# Redesigning a helical minibinder against an SIS domain protein

The target is an SIS domain-containing protein with this sequence: MTCLKAGRKILVRGNGGSAADAQHFVAELTIRFERERRPLPAICLNANTSSLTAGANDYGYERVFSRQIQALGNKGDVLIAITTSGTSRNILEALKTATEQGLHTICLNGRDGGKVTGVTHNIIVLQQNTARIQESHIAIIHTWCALIDDAFGDAS

The starting design is an 85-residue minibinder: MSERRDRLFRRFVKALARIGGIGSRPESKDDIDDGKLYVIRWFAERFDPLSEEEEEEREEDAADIFERAFEIAVLLIEALEEDDD

Co-folded model of the target and the binder:
Amino acid sequence: MTCLKAGRKILVRGNGGSAADAQHFVAELTIRFERERRPLPAICLNANTSSLTAGANDYGYERVFSRQIQALGNKGDVLIAITTSGTSRNILEALKTATEQGLHTICLNGRDGGKVTGVTHNIIVLQQNTARIQESHIAIIHTWCALIDDAFGDAS
Amino acid sequence: MSERRDRLFRRFVKALARIGGIGSRPESKDDIDDGKLYVIRWFAERFDPLSEEEEEEREEDAADIFERAFEIAVLLIEALEEDDD
């Protein structure tokens, strides 16, 4: 029996308000954005409160996303990390683990980019104000959703 | 794939222009280029105020975001396409 024949998937994570952006994006892939199209595979790594609390309690919060990437991430998958600063250990650990497992790594970033290095793409919104950074992040996300709708959308 | 990439790029610019401006829909046949400039400036307005000399760098940084966002969109689409097995 062949266990894996599907295409790749997108893993998304964020903290605080960026956690809401991660959930928002995943819903627009798995359910819908604007046009009818097939559901697309995406997982929000900050949505399972049991995973977050057990991960933080047993392994430390710096590992809650990287440990889920170890379980769920396959070569060729995409990790999207959403952060306004680029400085927290949990994002750096997640990006490192994703790279080691052969995922593409994308960071929606802010301020001066923080400590994020070695990723496939790093978008840095040069802004100190968290709200302005997050506004730009959601605008980029919706642009991606629009293009994804066009690529997978019904021709009629 | 090059032809598909060109179509995706044109759609990306139009989508981004709509997101960046109220009622903004490019109206001319050169609207694609106008839409790119409009969106670059829209992002630049979100960056912190800079000295007058640094304001030109802000537009260049916004243009870089625009180009990277498109490259990522192509990557996401390719990752989500099913293999032909």
């Amino acid at each position: 029996m062949t266990c894996l024949k599907a295409g790749r998937k997108i893993l998304v994570r964020g903290n605080g308000g960026s956690a809401a952006d991660a959930q928002h994006f995943v819903a627009e892939l798995t359910i819908r954005f604007e046009r009818e199209r097939r559901p697309l595979p995406a997982i929000c790594l900050n949505a399972n409160t049991s995973s977050l609390t057990a991960g933080a309690n047993d392994y430390g919060y710096e590992r809650v996303f990287s440990r889920q990437i170890q379980a769920l991430g396959n070569k060729g998958d995409v990790l999207i990390a959403i952060t306004t600063s680029g400085t927290s250990r949990n994002i750096l650990e997640a990006l490192k683990t994703a790279t080691e497992q052969g995922l593409h790594t994308i960071c929606l970033n802010g301020r001066d980019g923080g400590k994020v290095t070695g990723v496939t793409h790093n978008i840095i919104v040069l802004q100190q104000n968290t709200a302005r950074i997050q506004e730009s992040h959601i605008a980029i996300i919706h642009t991606w959703c629009a293009l994804i709708d066009d690529a997978f959308g019904d021709a009629s | 794939m090059s032809e598909r990439r060109d179509r995706l790029f044109r759609r990306f610019v139009k989508a981004l222009a709509r997101i960046g401006g109220i009622g903004s829909r490019p109206e001319s046949k050169d609207d694609i280029d106008d839409g790119k400039l409009y969106v670059i400036r829209w992002f630049a307005e979100r960056f912190d105020p800079l000295s007058e000399e640094e304001e030109e760098e802000r537009e260049e940084d916004a243009a870089d975001i625009f180009e990277r966002a498109f490259e990522i969109a192509v990557l996401l689409i390719e990752a989500l396409e099913e293999d032909d097995d």

The binder's first two helices rest against the target helix running from Ser136 to Phe152. The loop after them follows target residues Val125 to Gln128, and the third helix lies across the target's strands, setting Ile72, Leu76 and Leu80 against a largely hydrophobic surface.

Every structure and binding effect described here is a computed prediction, not a measurement. Each trial modifies the best design so far, called the parent sequence. Changed residues always belong to the binder.

Trial 1. The first helix gets histidine in place of Ala15, phenylalanine in place of Leu16 and glutamate in place of Ile19, residues that face the target between Ala139 and Ala146. Glutamine replaces Arg68, which touches target Ile123. Binding is predicted to improve, and this becomes the parent sequence. His15 hydrogen-bonds to target Asp150, Phe16 covers more of the target helix, and Gln68 hydrogen-bonds to target His121 and the Asn122 backbone. These gains may outweigh putting Glu19 near the target's similarly charged Glu34.

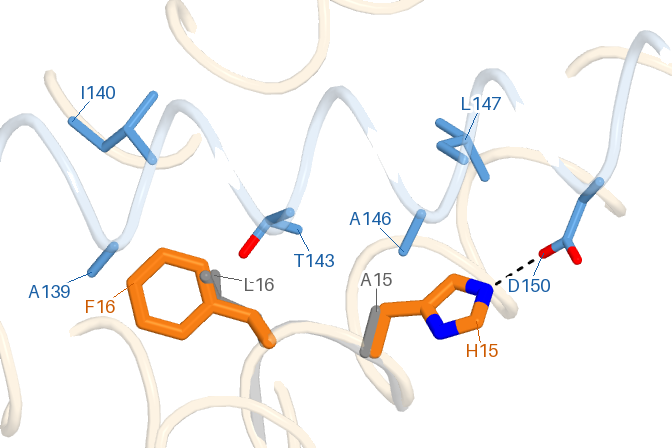
His15 and Phe16 near target Ala139, Thr143 and Asp150, with old side chains gray, new ones orange and target residues blue. Dashes in these pictures mark polar contacts in a single prediction; the discussion ignores those that don't recur across predictions.

Trial 2. Glutamine goes in place of Arg11, which pairs with target Asp150 but sits near target Arg35. In the loops, leucine replaces Phe47, against target Val125 and Leu126, and histidine replaces the uninvolved Asp84. The design ranks higher, so all three carry forward. Gln11 gives up the salt bridge but touches target Leu147 and removes a possible repulsion. Leu47 keeps the same partners, while His84 only grazes target Arg38.

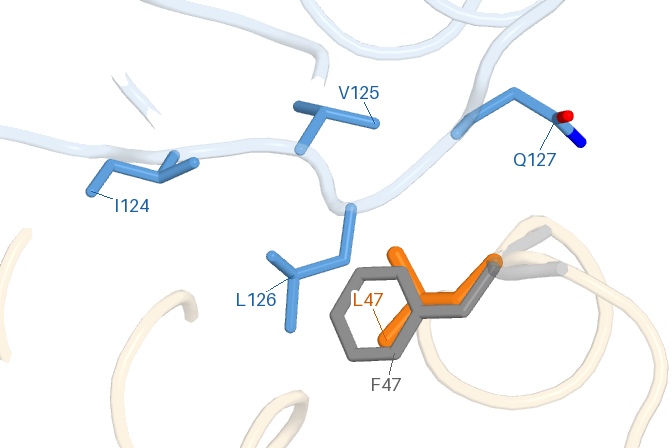
Leucine in place of Phe47, beside target Val125 and Leu126.

Trial 3. The changes are glutamine in place of Glu71, next to target His121, threonine in place of the peripheral His84, and phenylalanine in place of Leu80, which nestles among target Ile10, Leu40, Pro41 and Phe152. Computed binding holds about level, and the parent sequence stays. Gln71 keeps its contact, Thr84 makes none, and Phe80 additionally reaches target Leu29. The pocket seems to accept a ring without clearly rewarding it.

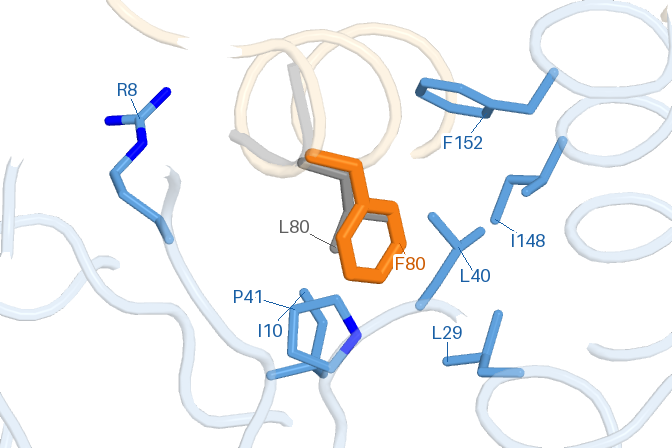
Phenylalanine in place of Leu80, among target Ile10, Leu29, Leu40, Pro41 and Phe152.

Trial 4. Threonine comes in place of Phe43, a second-helix residue resting on target Ile140, and methionine in place of Arg58, which has no lasting partner on the target. Predicted affinity falls, and both are dropped. Neither new residue engages the target, and binder Asp48 loses its hold on target Leu126 to Gln128. Threonine is probably too short to cover Ile140.

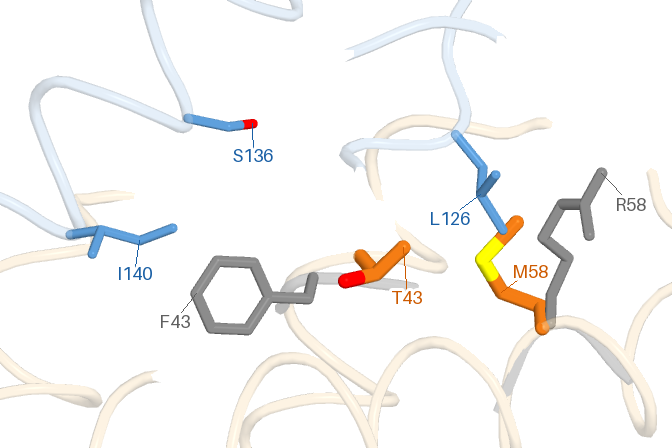
Thr43 and Met58, shown with target Leu126, Ser136 and Ile140.

Trial 5. The third helix takes leucine in place of Ile72, which contacts target Ile106, His121, Ile123 and Trp144, and serine in place of Leu75, which covers target His104 and Ile106. Glutamine replaces Glu82, the salt-bridge partner of target Arg8. This version ranks far worse and is discarded. Leu72 keeps the same neighbors, so the likelier costs are the small, polar Ser75 leaving its patch and Gln82 losing the charge pair.

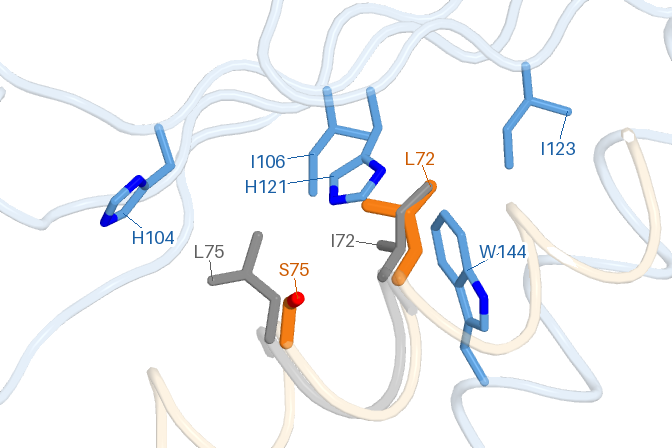
Leu72 and Ser75 near target His104, Ile106, His121 and Trp144.

Trial 6. Arginine goes in place of Glu19 and serine in place of loop residue Leu50, neither of which holds a target contact. Valine replaces Ile72, against target Ile106, His121, Ile123 and Trp144. Computed binding goes up, giving a new parent sequence. Arg19 reaches target Ala139, and its charge may better suit the nearby Glu34. Ser50 stays clear of the target. Val72 lets go of Ile123, while binder Ile65 picks up target Ile124.

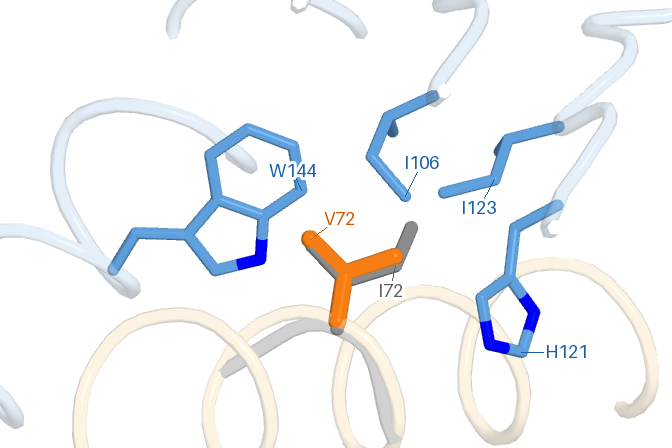
Valine in place of Ile72, with target Ile106, His121, Ile123 and Trp144.

Trial 7. This trial puts phenylalanine in place of Ser51, a loop residue without a target partner, and valine in place of Ala79, which only brushes target Arg8, Gly76 and Val78. The result ranks better and takes over as the parent sequence. Phe51 spreads across target Arg111, Asp112 and Leu126 to Gln128, while Val79 settles against Arg8 and Val78. Both plausibly help by burying surface that the smaller residues left open.

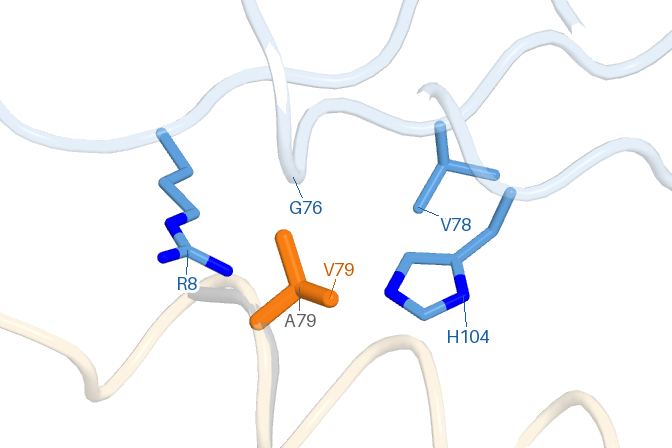
Valine in place of Ala79, near target Arg8, Gly76 and Val78.

Trial 8. Alanine comes in place of both Arg46, whose backbone hydrogen-bonds to target Gln127, and Asp61, which touches target Leu126. Glycine replaces the noncontacting Ala62, and aspartate replaces Gln68, which bonds to the target's Asn122 backbone. The set is predicted to impair binding severely and is rejected. Ala46 keeps its backbone bond, but Ala61 hardly reaches Leu126 and the shorter Asp68 loses Asn122. Glycine may also loosen the third helix.

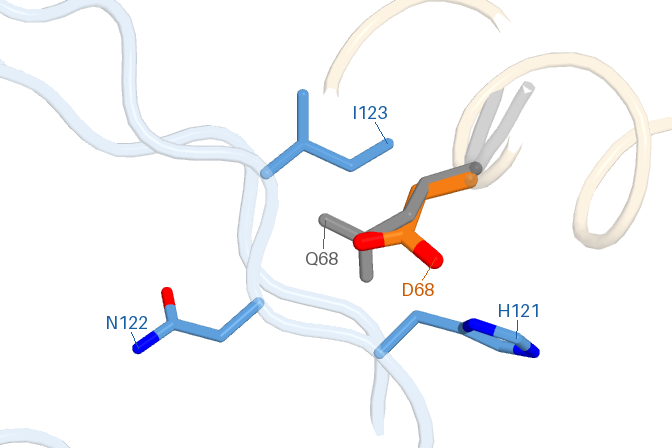
Aspartate in place of Gln68, beside target His121, Asn122 and Ile123.

Trial 9. Glutamate goes in place of Arg19, which hydrogen-bonds to the backbone of target Ala139, and glutamine in place of Leu47, against target Val125 and Leu126. Predicted affinity falls sharply, so neither is kept. Glutamate cannot donate that hydrogen bond and only skims target His142 and Thr143. Gln47 loses Val125, suggesting that this spot prefers a nonpolar side chain.

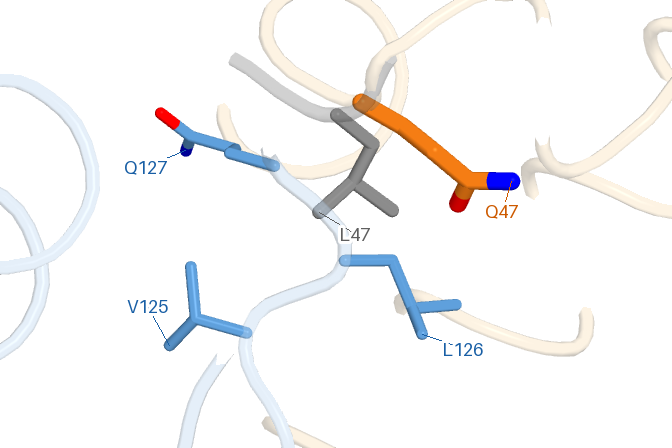
Glutamine in place of Leu47, with target Val125, Leu126 and Gln127.

Trial 10. Glutamate in place of Arg19 and glutamine in place of Leu47, the partners of target Ala139 and Val125, now come with glycine in place of Glu52, a loop residue away from the interface. The design ranks far lower than the parent sequence, which stands. Glu19 touches target His142, but the Ala139 bond and Val125 contact are again missing. Gly52 adds no contact to compensate.

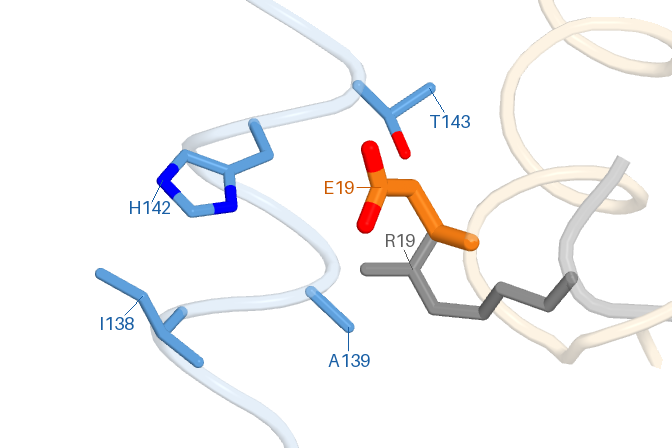
Glutamate in place of Arg19, near target Ala139, His142 and Thr143.

Trial 11. The changes are histidine in place of Phe51, which covers the target around Arg111 and Leu126, and methionine in place of Val72, against target Ile106, His121 and Trp144. Computed binding goes down, and the pair is set aside. Met72 extends to target Asn122 and Ile123, but the more polar His51 leaves the target. Losing that patch may cost more than methionine adds, though crowding at position 72 is also possible.

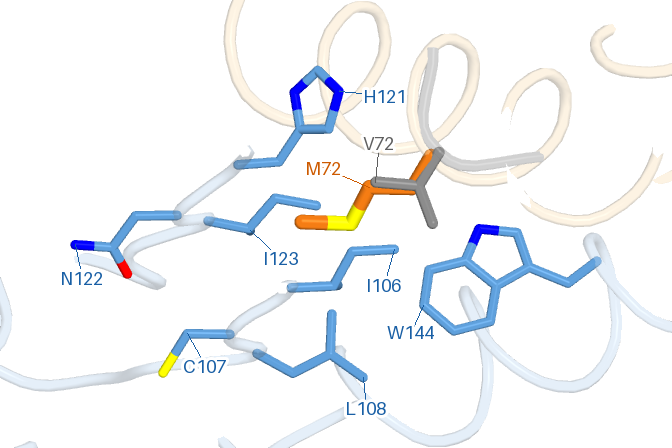
Methionine in place of Val72, among target Ile106, His121, Asn122, Ile123 and Trp144.

Trial 12. Glutamate appears in place of Arg19, the partner of target Ala139, along with lysine in place of Asp48, whose backbone pairs with target Leu126. Asparagine replaces Asp83, which grazes target Ala6. Predicted affinity drops steeply, and the parent sequence is retained. Lys48 preserves the backbone pairing and Asn83 bonds to the target's Arg8 backbone, but Glu19 loses contact altogether. Binder Phe51 also slips off target Arg111, which the lysine may repel.

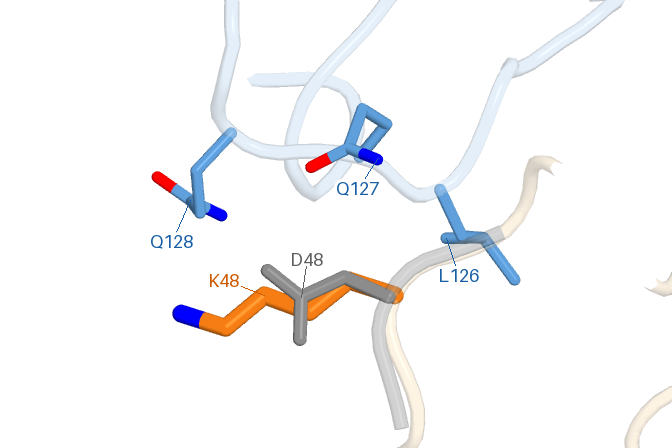
Lysine in place of Asp48, alongside target Leu126, Gln127 and Gln128.

Trial 13. Tyrosine goes in place of Phe16, on target Ala139 and Thr143, methionine in place of Arg46, bonded through its backbone to target Gln127, and arginine in place of Glu81, on target Phe152. The combination ranks much worse and goes no further. Tyr16 and Arg81 gain hydrogen bonds to target Thr143 and the Ala151 backbone, while Met46 trades Gln127 for Ser136 and Ala139. Tyr16 loses Ala139, and binder Leu8, Phe12 and Trp42 each shed a contact, so disturbed packing may outweigh the new bonds.

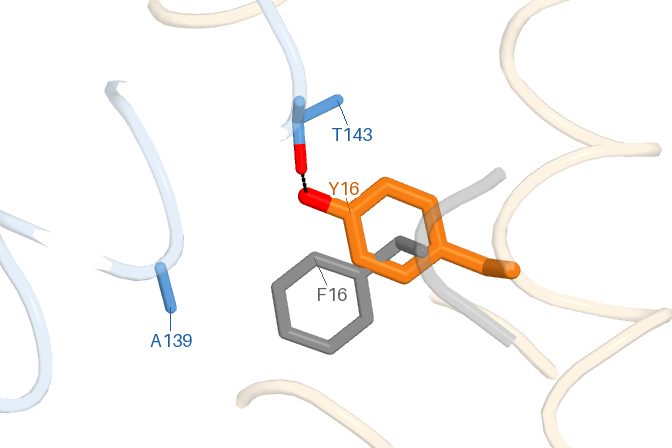
Tyrosine in place of Phe16, with target Ala139 and Thr143.

Trial 14. The third helix gets aspartate in place of Glu71, beside target His121, plus phenylalanine in place of Leu76 and tyrosine in place of Leu80, both in the hydrophobic patch around target Ile10. The ranking is essentially unchanged, as is the parent sequence. Asp71 keeps His121, Phe76 swaps target Val78 for Phe25, and Tyr80 hydrogen-bonds to the target's Pro41 backbone. Again, the patch appears to tolerate rings with no net gain.

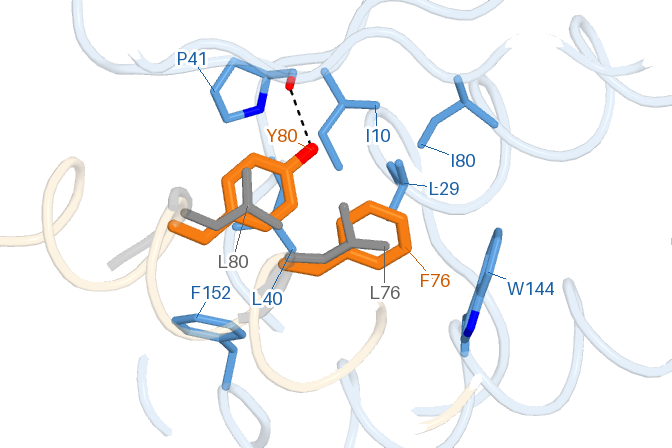
Phe76 and Tyr80 among target Ile10, Leu40, Pro41, Trp144 and Phe152.

Trial 15. Arginine comes in place of His15, which bonds to target Asp150, methionine in place of Phe16, on target Ala139 and Thr143, and lysine in place of Asp48, paired with target Leu126. Computed binding goes far down, and none is adopted. Arg15 forms a salt bridge with Asp150 but loses target Leu147 and approaches the positive Arg35. Met16 loses Ala139 and Lys48 loses the backbone pairing, so the cost may be shared.

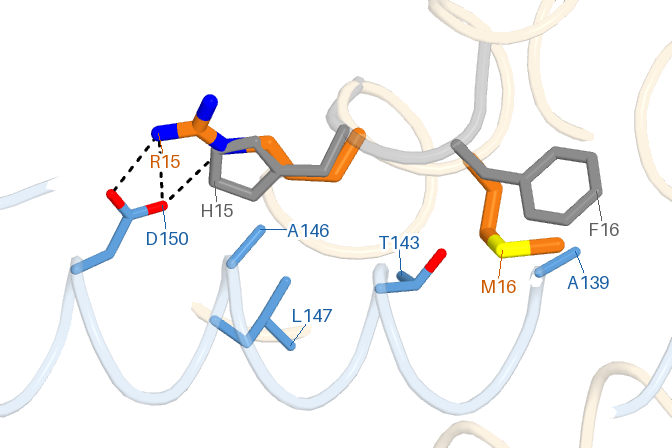
Arg15 and Met16 near target Ala139, Thr143, Leu147 and Asp150.

The best design is the one from trial 7, which ranks far above the start and has a confidently predicted interface. Its sequence is: MSERRDRLFRQFVKHFARRGGIGSRPESKDDIDDGKLYVIRWFAERLDPSFEEEEEEREEDAADIFEQAFEVAVLLIEVLEEDHD

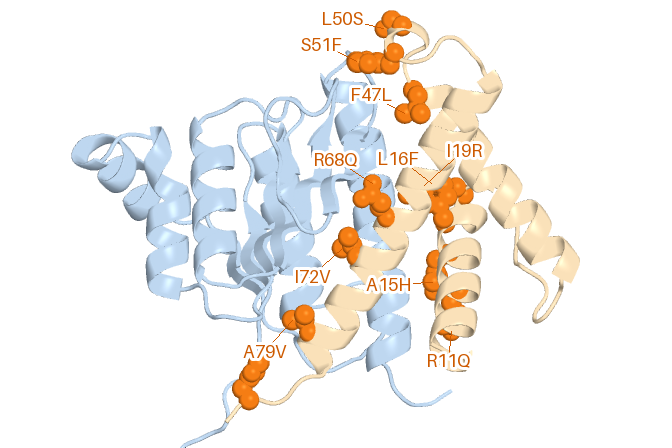
The final complex, with the target pale blue, the binder pale orange and side chains that differ from the start as orange spheres.

So what does this target want? Since changes came in groups, individual roles remain inferences. The predictions favor a hydrophobic third helix, with binder Val72, Leu75, Leu76, Ile77, Val79 and Leu80 covering the target's strands and the stretch from Trp144 to Phe152. Rings at 76 and 80 are tolerated but bring no clear gain. Phenylalanines at binder positions 12, 16 and 43 suit the target helix, while Leu47 and Phe51 give the loop nonpolar cover around target Leu126.

Around this core, the predictions favor well-placed polar binder residues: His15 for target Asp150, Arg19 for the Ala139 backbone, Asp48 along Leu126 and Gln127, Gln68 for the Asn122 backbone and Glu82 for Arg8. They argue against small or polar replacements at 43, 47, 51 and 75, lysine at 48, glutamate rather than arginine at 19, and positive charge close to target Arg35.